The target is the Activator of Hsp90 ATPase homologue 1/2-like C-terminal domain-containing protein from Alphaproteobacteria.

Target sequence: MADLKLEREFPVEPATLFAWISDGAKLLQWWGPEGMHVPEHDLDFSRLGPWYSVMQNSEGQQYKVSGHVTHVDPPNSVGFTWAWHDDQDQRGAESHVTFSVTATDSGSRLVLDHRELADAEVAANHNQGWTSSLRKLEANCK

Starting binder sequence: SRNLTPEQRKFLRQFRESLERMIRELREAIESGKASPAKLRKLFIRIVDSYEFGVDYFKKQFPPQ

The two are predicted to dock like this:
Amino acid sequence: MADLKLEREFPVEPATLFAWISDGAKLLQWWGPEGMHVPEHDLDFSRLGPWYSVMQNSEGQQYKVSGHVTHVDPPNSVGFTWAWHDDQDQRGAESHVTFSVTATDSGSRLVLDHRELADAEVAANHNQGWTSSLRKLEANCK
Amino acid sequence: SRNLTPEQRKFLRQFRESLERMIRELREAIESGKASPAKLRKLFIRIVDSYEFGVDYFKKQFPPQ
Repeated sequence: MADLKLEREFPVEPATLFAWISDGAKLLQWWGPEGMHVPEHDLDFSRLGPWYSVMQNSEGQQYKVSGHVTHVDPPNSVGFTWAWHDDQDQRGAESHVTFSVTATDSGSRLVLDHRELADAEVAANHNQGWTSSLRKLEANCK
Repeated sequence: SRNLTPEQRKFLRQFRESLERMIRELREAIESGKASPAKLRKLFIRIVDSYEFGVDYFKKQFPPQ
């Protein structure tokens, strides 16, 4: 098992950052690596229950991920499970993501903690994907 | 017998509110007359999935002992 952790600072209040990482309409503005679209989803981390997204690249290839929101603690954190689907729409290995928000002197900080990934290579690949997605969040959450 | 902890009360309240929201969305889709059978099936299955997960998660996080 392997874990990854990413941190980013934002020039907004903690409650504003929390809305960007929990509200479905805001999530959709940054969800997925750069160049991906989300043509189908039930994406909302502001409430307990199931979520999913289908991400699609410019070549039309689709990648489905799904899970359940496991905790919602405004304005501090949300947690959710994460598993990719195979070509037969079966869920693969499950991992867990936590988004945590804290105050800083000049705004707020996001900590993205993705745990229970299969190995270091999988963690490195997810780190790249999250890093790309977070650039979109940084462009929106100002 | 035990009283619910604040954490248990928060989880159950959020669980109830989430289910009520999903049930309301299904009802509104039915009443619109415009939702496809496939969409209605998806909305219903989402409610069932949410309920089953919530019960299982509660049992795991707050075991009876």

All structures and effects described here are a model's predictions, unverified by experiment.

The first trial is Q14H+R21M+R46W. Binder Gln14 lies against target Leu48 and hydrogen-bonds to the target's Val72 backbone, while binder Arg21 and Arg46 form salt bridges with target Asp44 and Asp42, respectively. Incorporating these mutations is predicted to reduce affinity sharply. The model finds no reliable placement for the binder, perhaps because several polar links are disturbed at once.

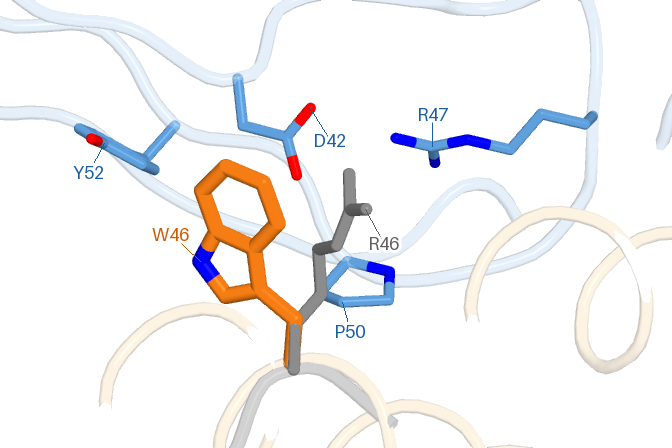
R46W is laid onto the parent's pose near target Asp42, Arg47 and Pro50, with the old side chain gray, the new one orange and target residues blue. The close-ups each come from a single predicted structure, whose polar contacts are dashed; a bond that most other predictions lack is treated as absent in the text.

The second trial, D49N, removes the charge from a binder aspartate that grazes target Pro50 and His68. If it is introduced, binding is expected to suffer. Asn49 keeps only a faint contact with His68. The two side chains are similar in size, so the negative charge may be what matters.

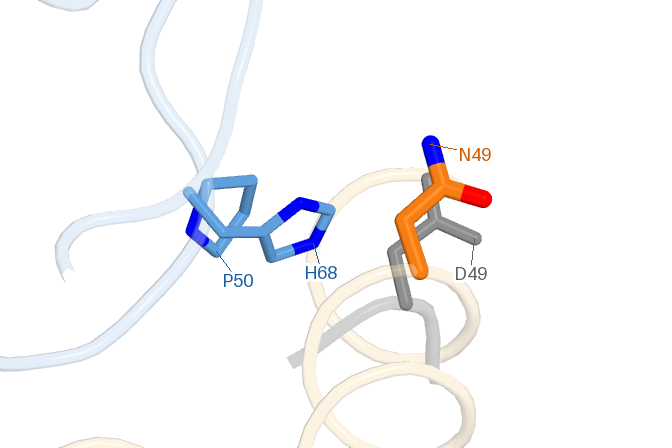
D49N is shown beside target Pro50 and His68.

D49S puts a short hydroxyl side chain in place of the same aspartate. Against the parent sequence, still the starting design, modelled binding is weaker. Ser49 gains a hydrogen bond to target His68, but this apparently cannot replace what the carboxylate supplies.

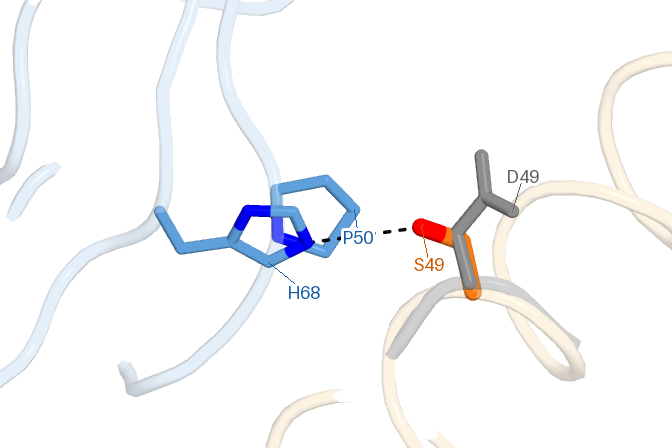
D49S is shown beside target Pro50 and His68.

The next trial is K10H+Q14W+F53T. Besides Gln14, it replaces binder Lys10, which pairs with target Asp73, and binder Phe53, which rests on target His68 and Thr70. Incorporating the set lowers predicted affinity greatly, and no convincing complex emerges. Contacts on both binder helices change together, so the blame cannot be assigned to one mutation.

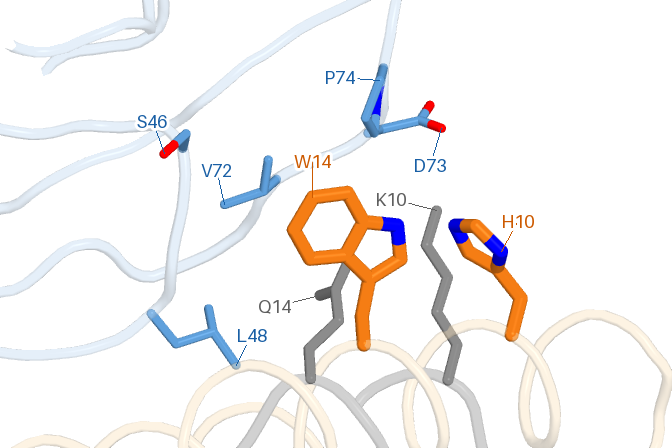
Q14W and K10H appear with target Leu48, Val72 and Asp73.

D49A trims binder Asp49, at the fringe of target Pro50 and His68, to a methyl side chain. If it is introduced, the computed verdict for binding is impairment, even though Ala49 settles against Pro50. Asparagine, serine and alanine all fall short despite differing contacts, which suggests that the charge contributes in a way direct contacts do not reveal.

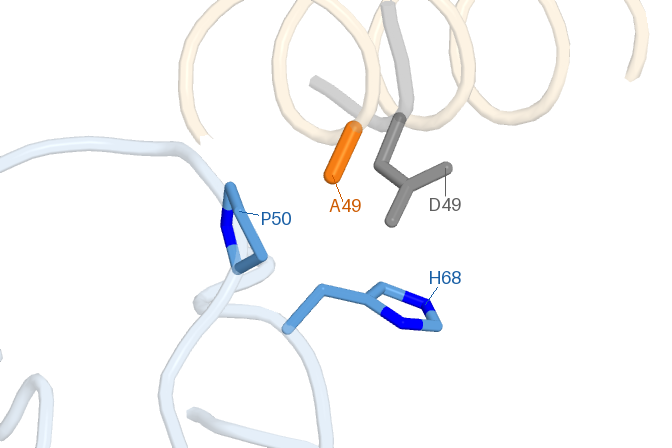
D49A is shown beside target Pro50 and His68.

S18E replaces binder Ser18, which hydrogen-bonds to the backbone of target Leu48. Compared with the parent sequence, predicted binding is weaker. The binder's placement becomes uncertain, possibly because a long, charged side chain fits poorly so close to the target loop.

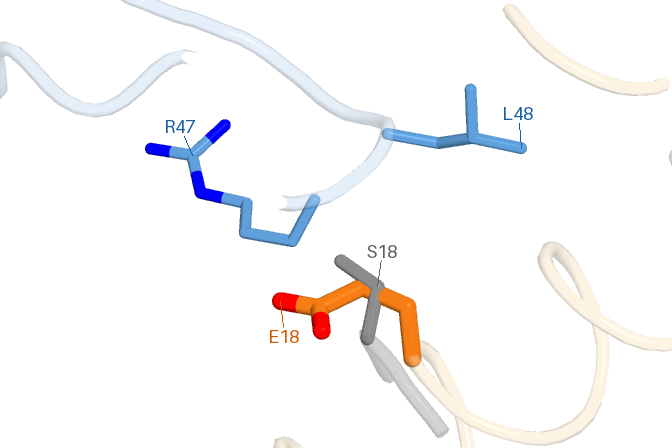
S18E appears with target Arg47 and Leu48.

K10H+F11H+S18Q alters the binder's first helix, where Lys10 pairs with target Asp73, and Phe11 and Ser18 both touch target Leu48. Incorporating these mutations is expected to cut affinity severely. No dependable pose results. A plausible reading is that Leu48 loses nonpolar cover as the salt bridge is disrupted, though the effects cannot be separated.

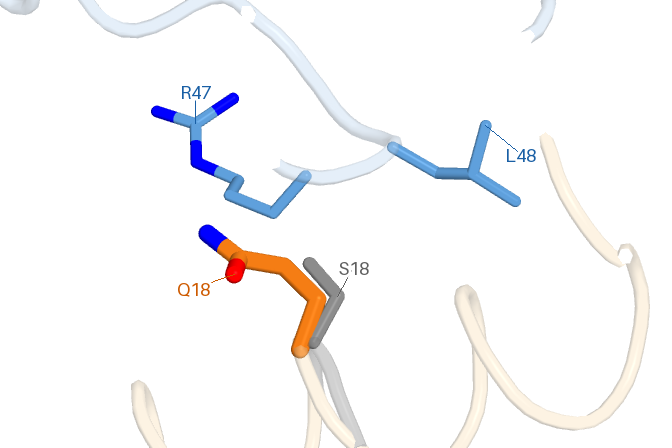
S18Q is laid onto the parent's pose near target Arg47 and Leu48.

S18D swaps the binder serine that bonds to target Leu48 for a short acid. If it is introduced, modelled binding is badly impaired, with no trustworthy pose. Both acids do poorly here even with target Arg47 nearby, so the cost of crowding a carboxylate and stripping away its water may outweigh any attraction.

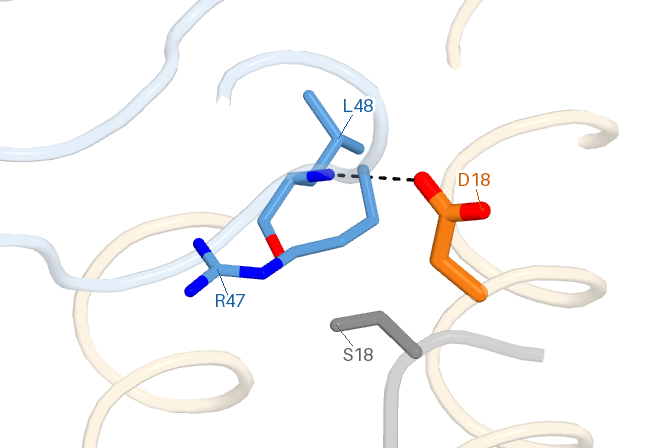
S18D appears with target Arg47 and Leu48.

R21Q makes a neutral amide of binder Arg21, the partner of target Asp44. Against the parent sequence, predicted binding is stronger, and this variant becomes the parent. Gln21 has no lasting contact with the target, while binder Arg46 now leans on target Pro50. These contacts do not clearly explain the gain, but the Asp44 salt bridge appears dispensable.

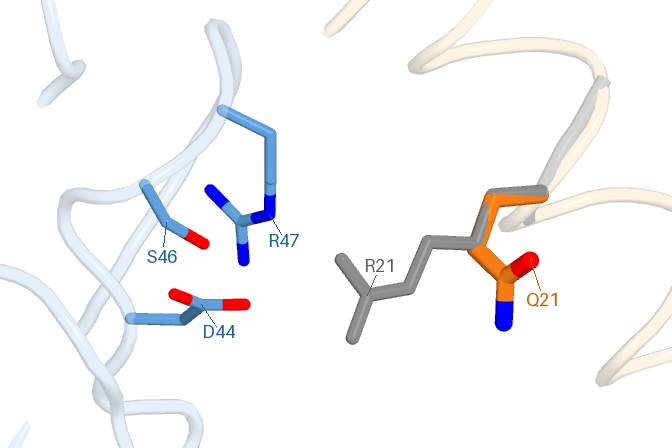
R21Q appears with target Asp44, Ser46 and Arg47.

S18W+D49S+S50I changes the binder's Ser18, bonded to target Leu48, along with its Asp49 and Ser50, which respectively brush and press against target Pro50. Incorporating them reduces computed affinity greatly, and the model cannot settle on a complex. Bulky replacements for the serines may crowd the interface, and D49S was already unfavorable alone.

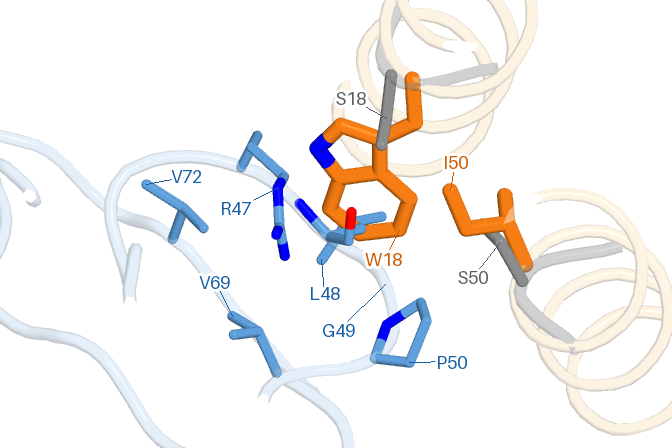
S18W and S50I are laid onto the parent's pose near target Arg47, Leu48, Gly49 and Pro50.

Q14I replaces the binder glutamine that touches target Leu48 and bonds to the Val72 backbone. If it is introduced, the prediction is a large loss of binding, without a reliable pose. Isoleucine offers nonpolar surface but no side-chain hydrogen bond, so the reach and polar tip of glutamine probably help locate this helix.

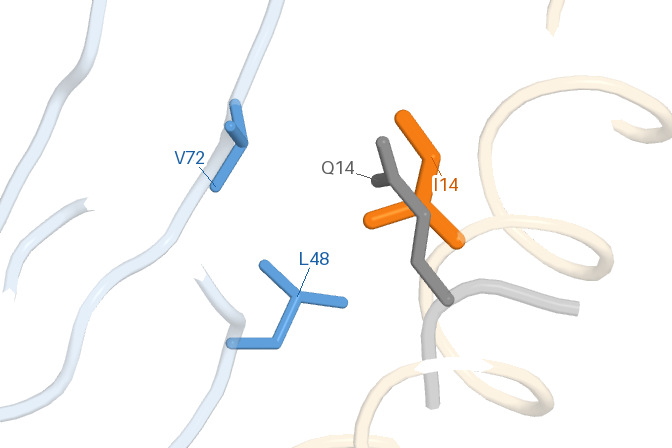
Q14I appears with target Leu48 and Val72.

F53Y adds a hydroxyl to the binder ring lying on target His68 and Thr70. Relative to the parent sequence, modelled binding is weaker. Tyr53 keeps His68 but loses Thr70, perhaps because making room for the hydroxyl moves the ring on the target strand.

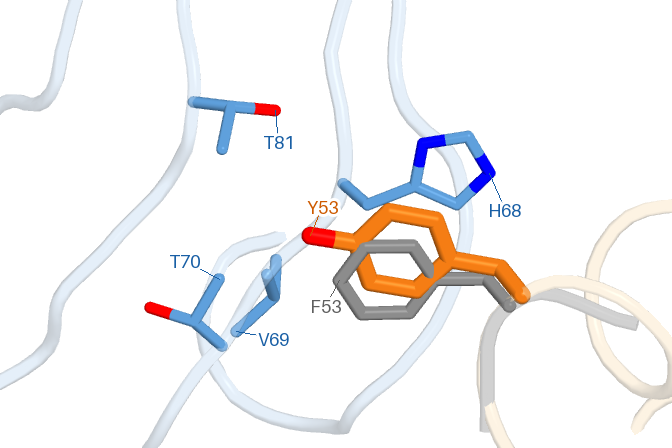
F53Y appears with target His68, Thr70 and Thr81.

In the next trial, S18A+Q21R+Y57E, the binder gives up the serine bonded to target Leu48, the uninvolved Gln21, and a tyrosine resting on target Thr70. Incorporating these mutations is predicted to boost affinity, and all are carried forward, undoing R21Q. Ala18 lightly touches target Arg47 and Leu48. Arg21 regains target Asp44, although it sits near the like-charged Arg47. Glu57 still lies against Thr70, whose backbone now hydrogen-bonds to binder Gln61. The compact alanine or the added bond may help, but no mutation can be credited alone.

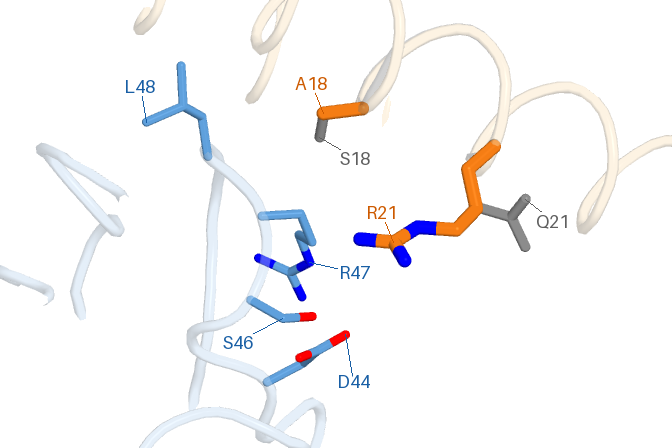
S18A and Q21R appear with target Asp44, Arg47 and Leu48.

E57K reverses the charge of the binder glutamate on target Thr70. If it is introduced, binding is expected to deteriorate greatly. Lys57 still touches Thr70 and binder Asp49 gains a hydrogen bond to target His68, but the bond from binder Gln61 disappears. That loss, or extra positive charge on an already basic helix, could be responsible.

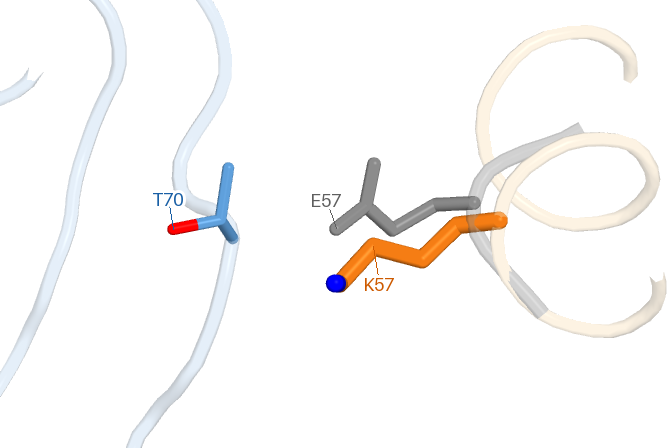
E57K is shown beside target Thr70.

G54Y places an aromatic side chain at binder Gly54, which makes no consistent target contact. Against the parent sequence, predicted binding is far stronger, and the mutation is kept. Tyr54 nestles against target Leu48, Gly49 and His68 and hydrogen-bonds to the backbones of target Gly49 and Val69. It likely fills vacant space while anchoring its hydroxyl, and replacing glycine may also steady the helix.

The pose shifts as well. Binder Lys10 and Arg21 now bond to the target backbone at Val72 and Leu48, respectively, and binder Ser50 bonds to target His68. The salt bridge to target Asp44 is lost.

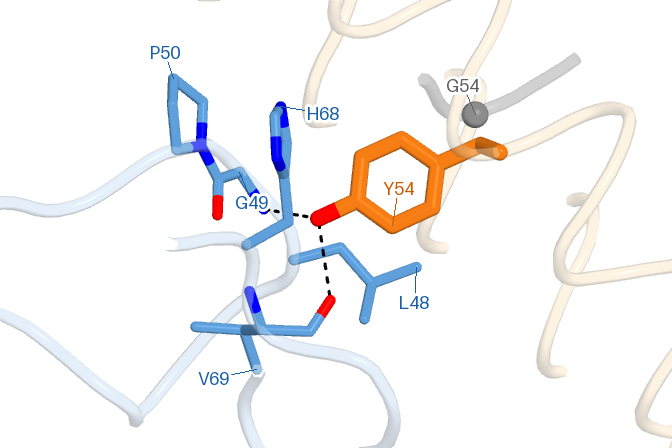
G54Y appears with target Leu48, Gly49, His68 and Val69.

Q14I+M22I+Y54W replaces binder Gln14 and Tyr54, both bonded to the target backbone, and binder Met22, which now rests on target Pro50. Incorporating the set lowers predicted affinity steeply and leaves no credible pose. Tryptophan is larger than tyrosine and lacks its hydroxyl, but Q14I was very damaging alone, so this trial says little about the other mutations.

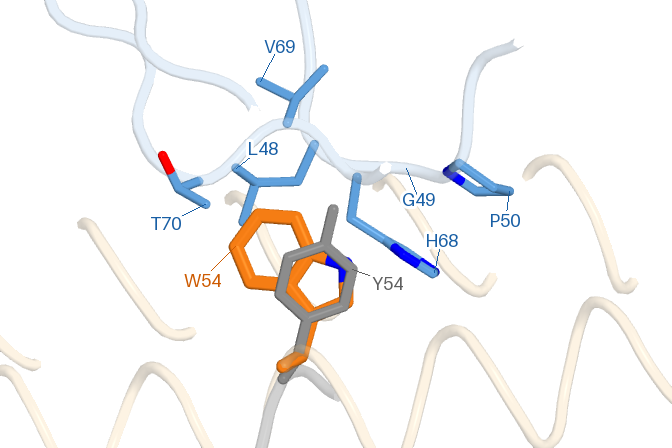
Y54W is laid onto the parent's pose near target Leu48, Gly49, His68 and Val69.

The best design overall differs from the start by S18A+G54Y+Y57E. It is predicted to bind far better, through a confidently modelled interface.

Final binder sequence: SRNLTPEQRKFLRQFREALERMIRELREAIESGKASPAKLRKLFIRIVDSYEFYVDEFKKQFPPQ

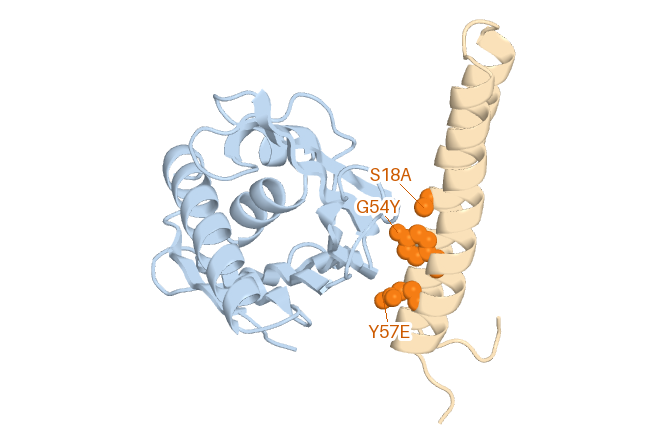
The whole final complex is shown with the target pale blue, the binder pale orange and side chains that differ from the start as orange spheres.

The predictions favor a binder that covers target Leu48, Pro50, His68 and Thr70 while hydrogen-bonding to the neighboring backbone. On the binder's second helix, the clearest gain comes from tyrosine at 54, which does both jobs. Around it, the preferred design has phenylalanine rather than tyrosine at 53, aspartate at 49, and glutamate rather than lysine at 57. Its Arg46, Ser50 and Gln61 supply polar links to target Asp42, His68 and Thr70, though none was varied alone.

On the binder's first helix, the predictions favor glutamine at 14 to reach the target's Val72 backbone, and a small residue at 18. Binder Phe11 and Met22 provide nonpolar cover and Lys10 pairs with target Asp73, whereas position 21 does not seem to need its salt bridge. The changes to avoid, by these predictions, are acids and probably bulky groups at 18, isoleucine at 14, neutralizing position 49, and lysine at 57.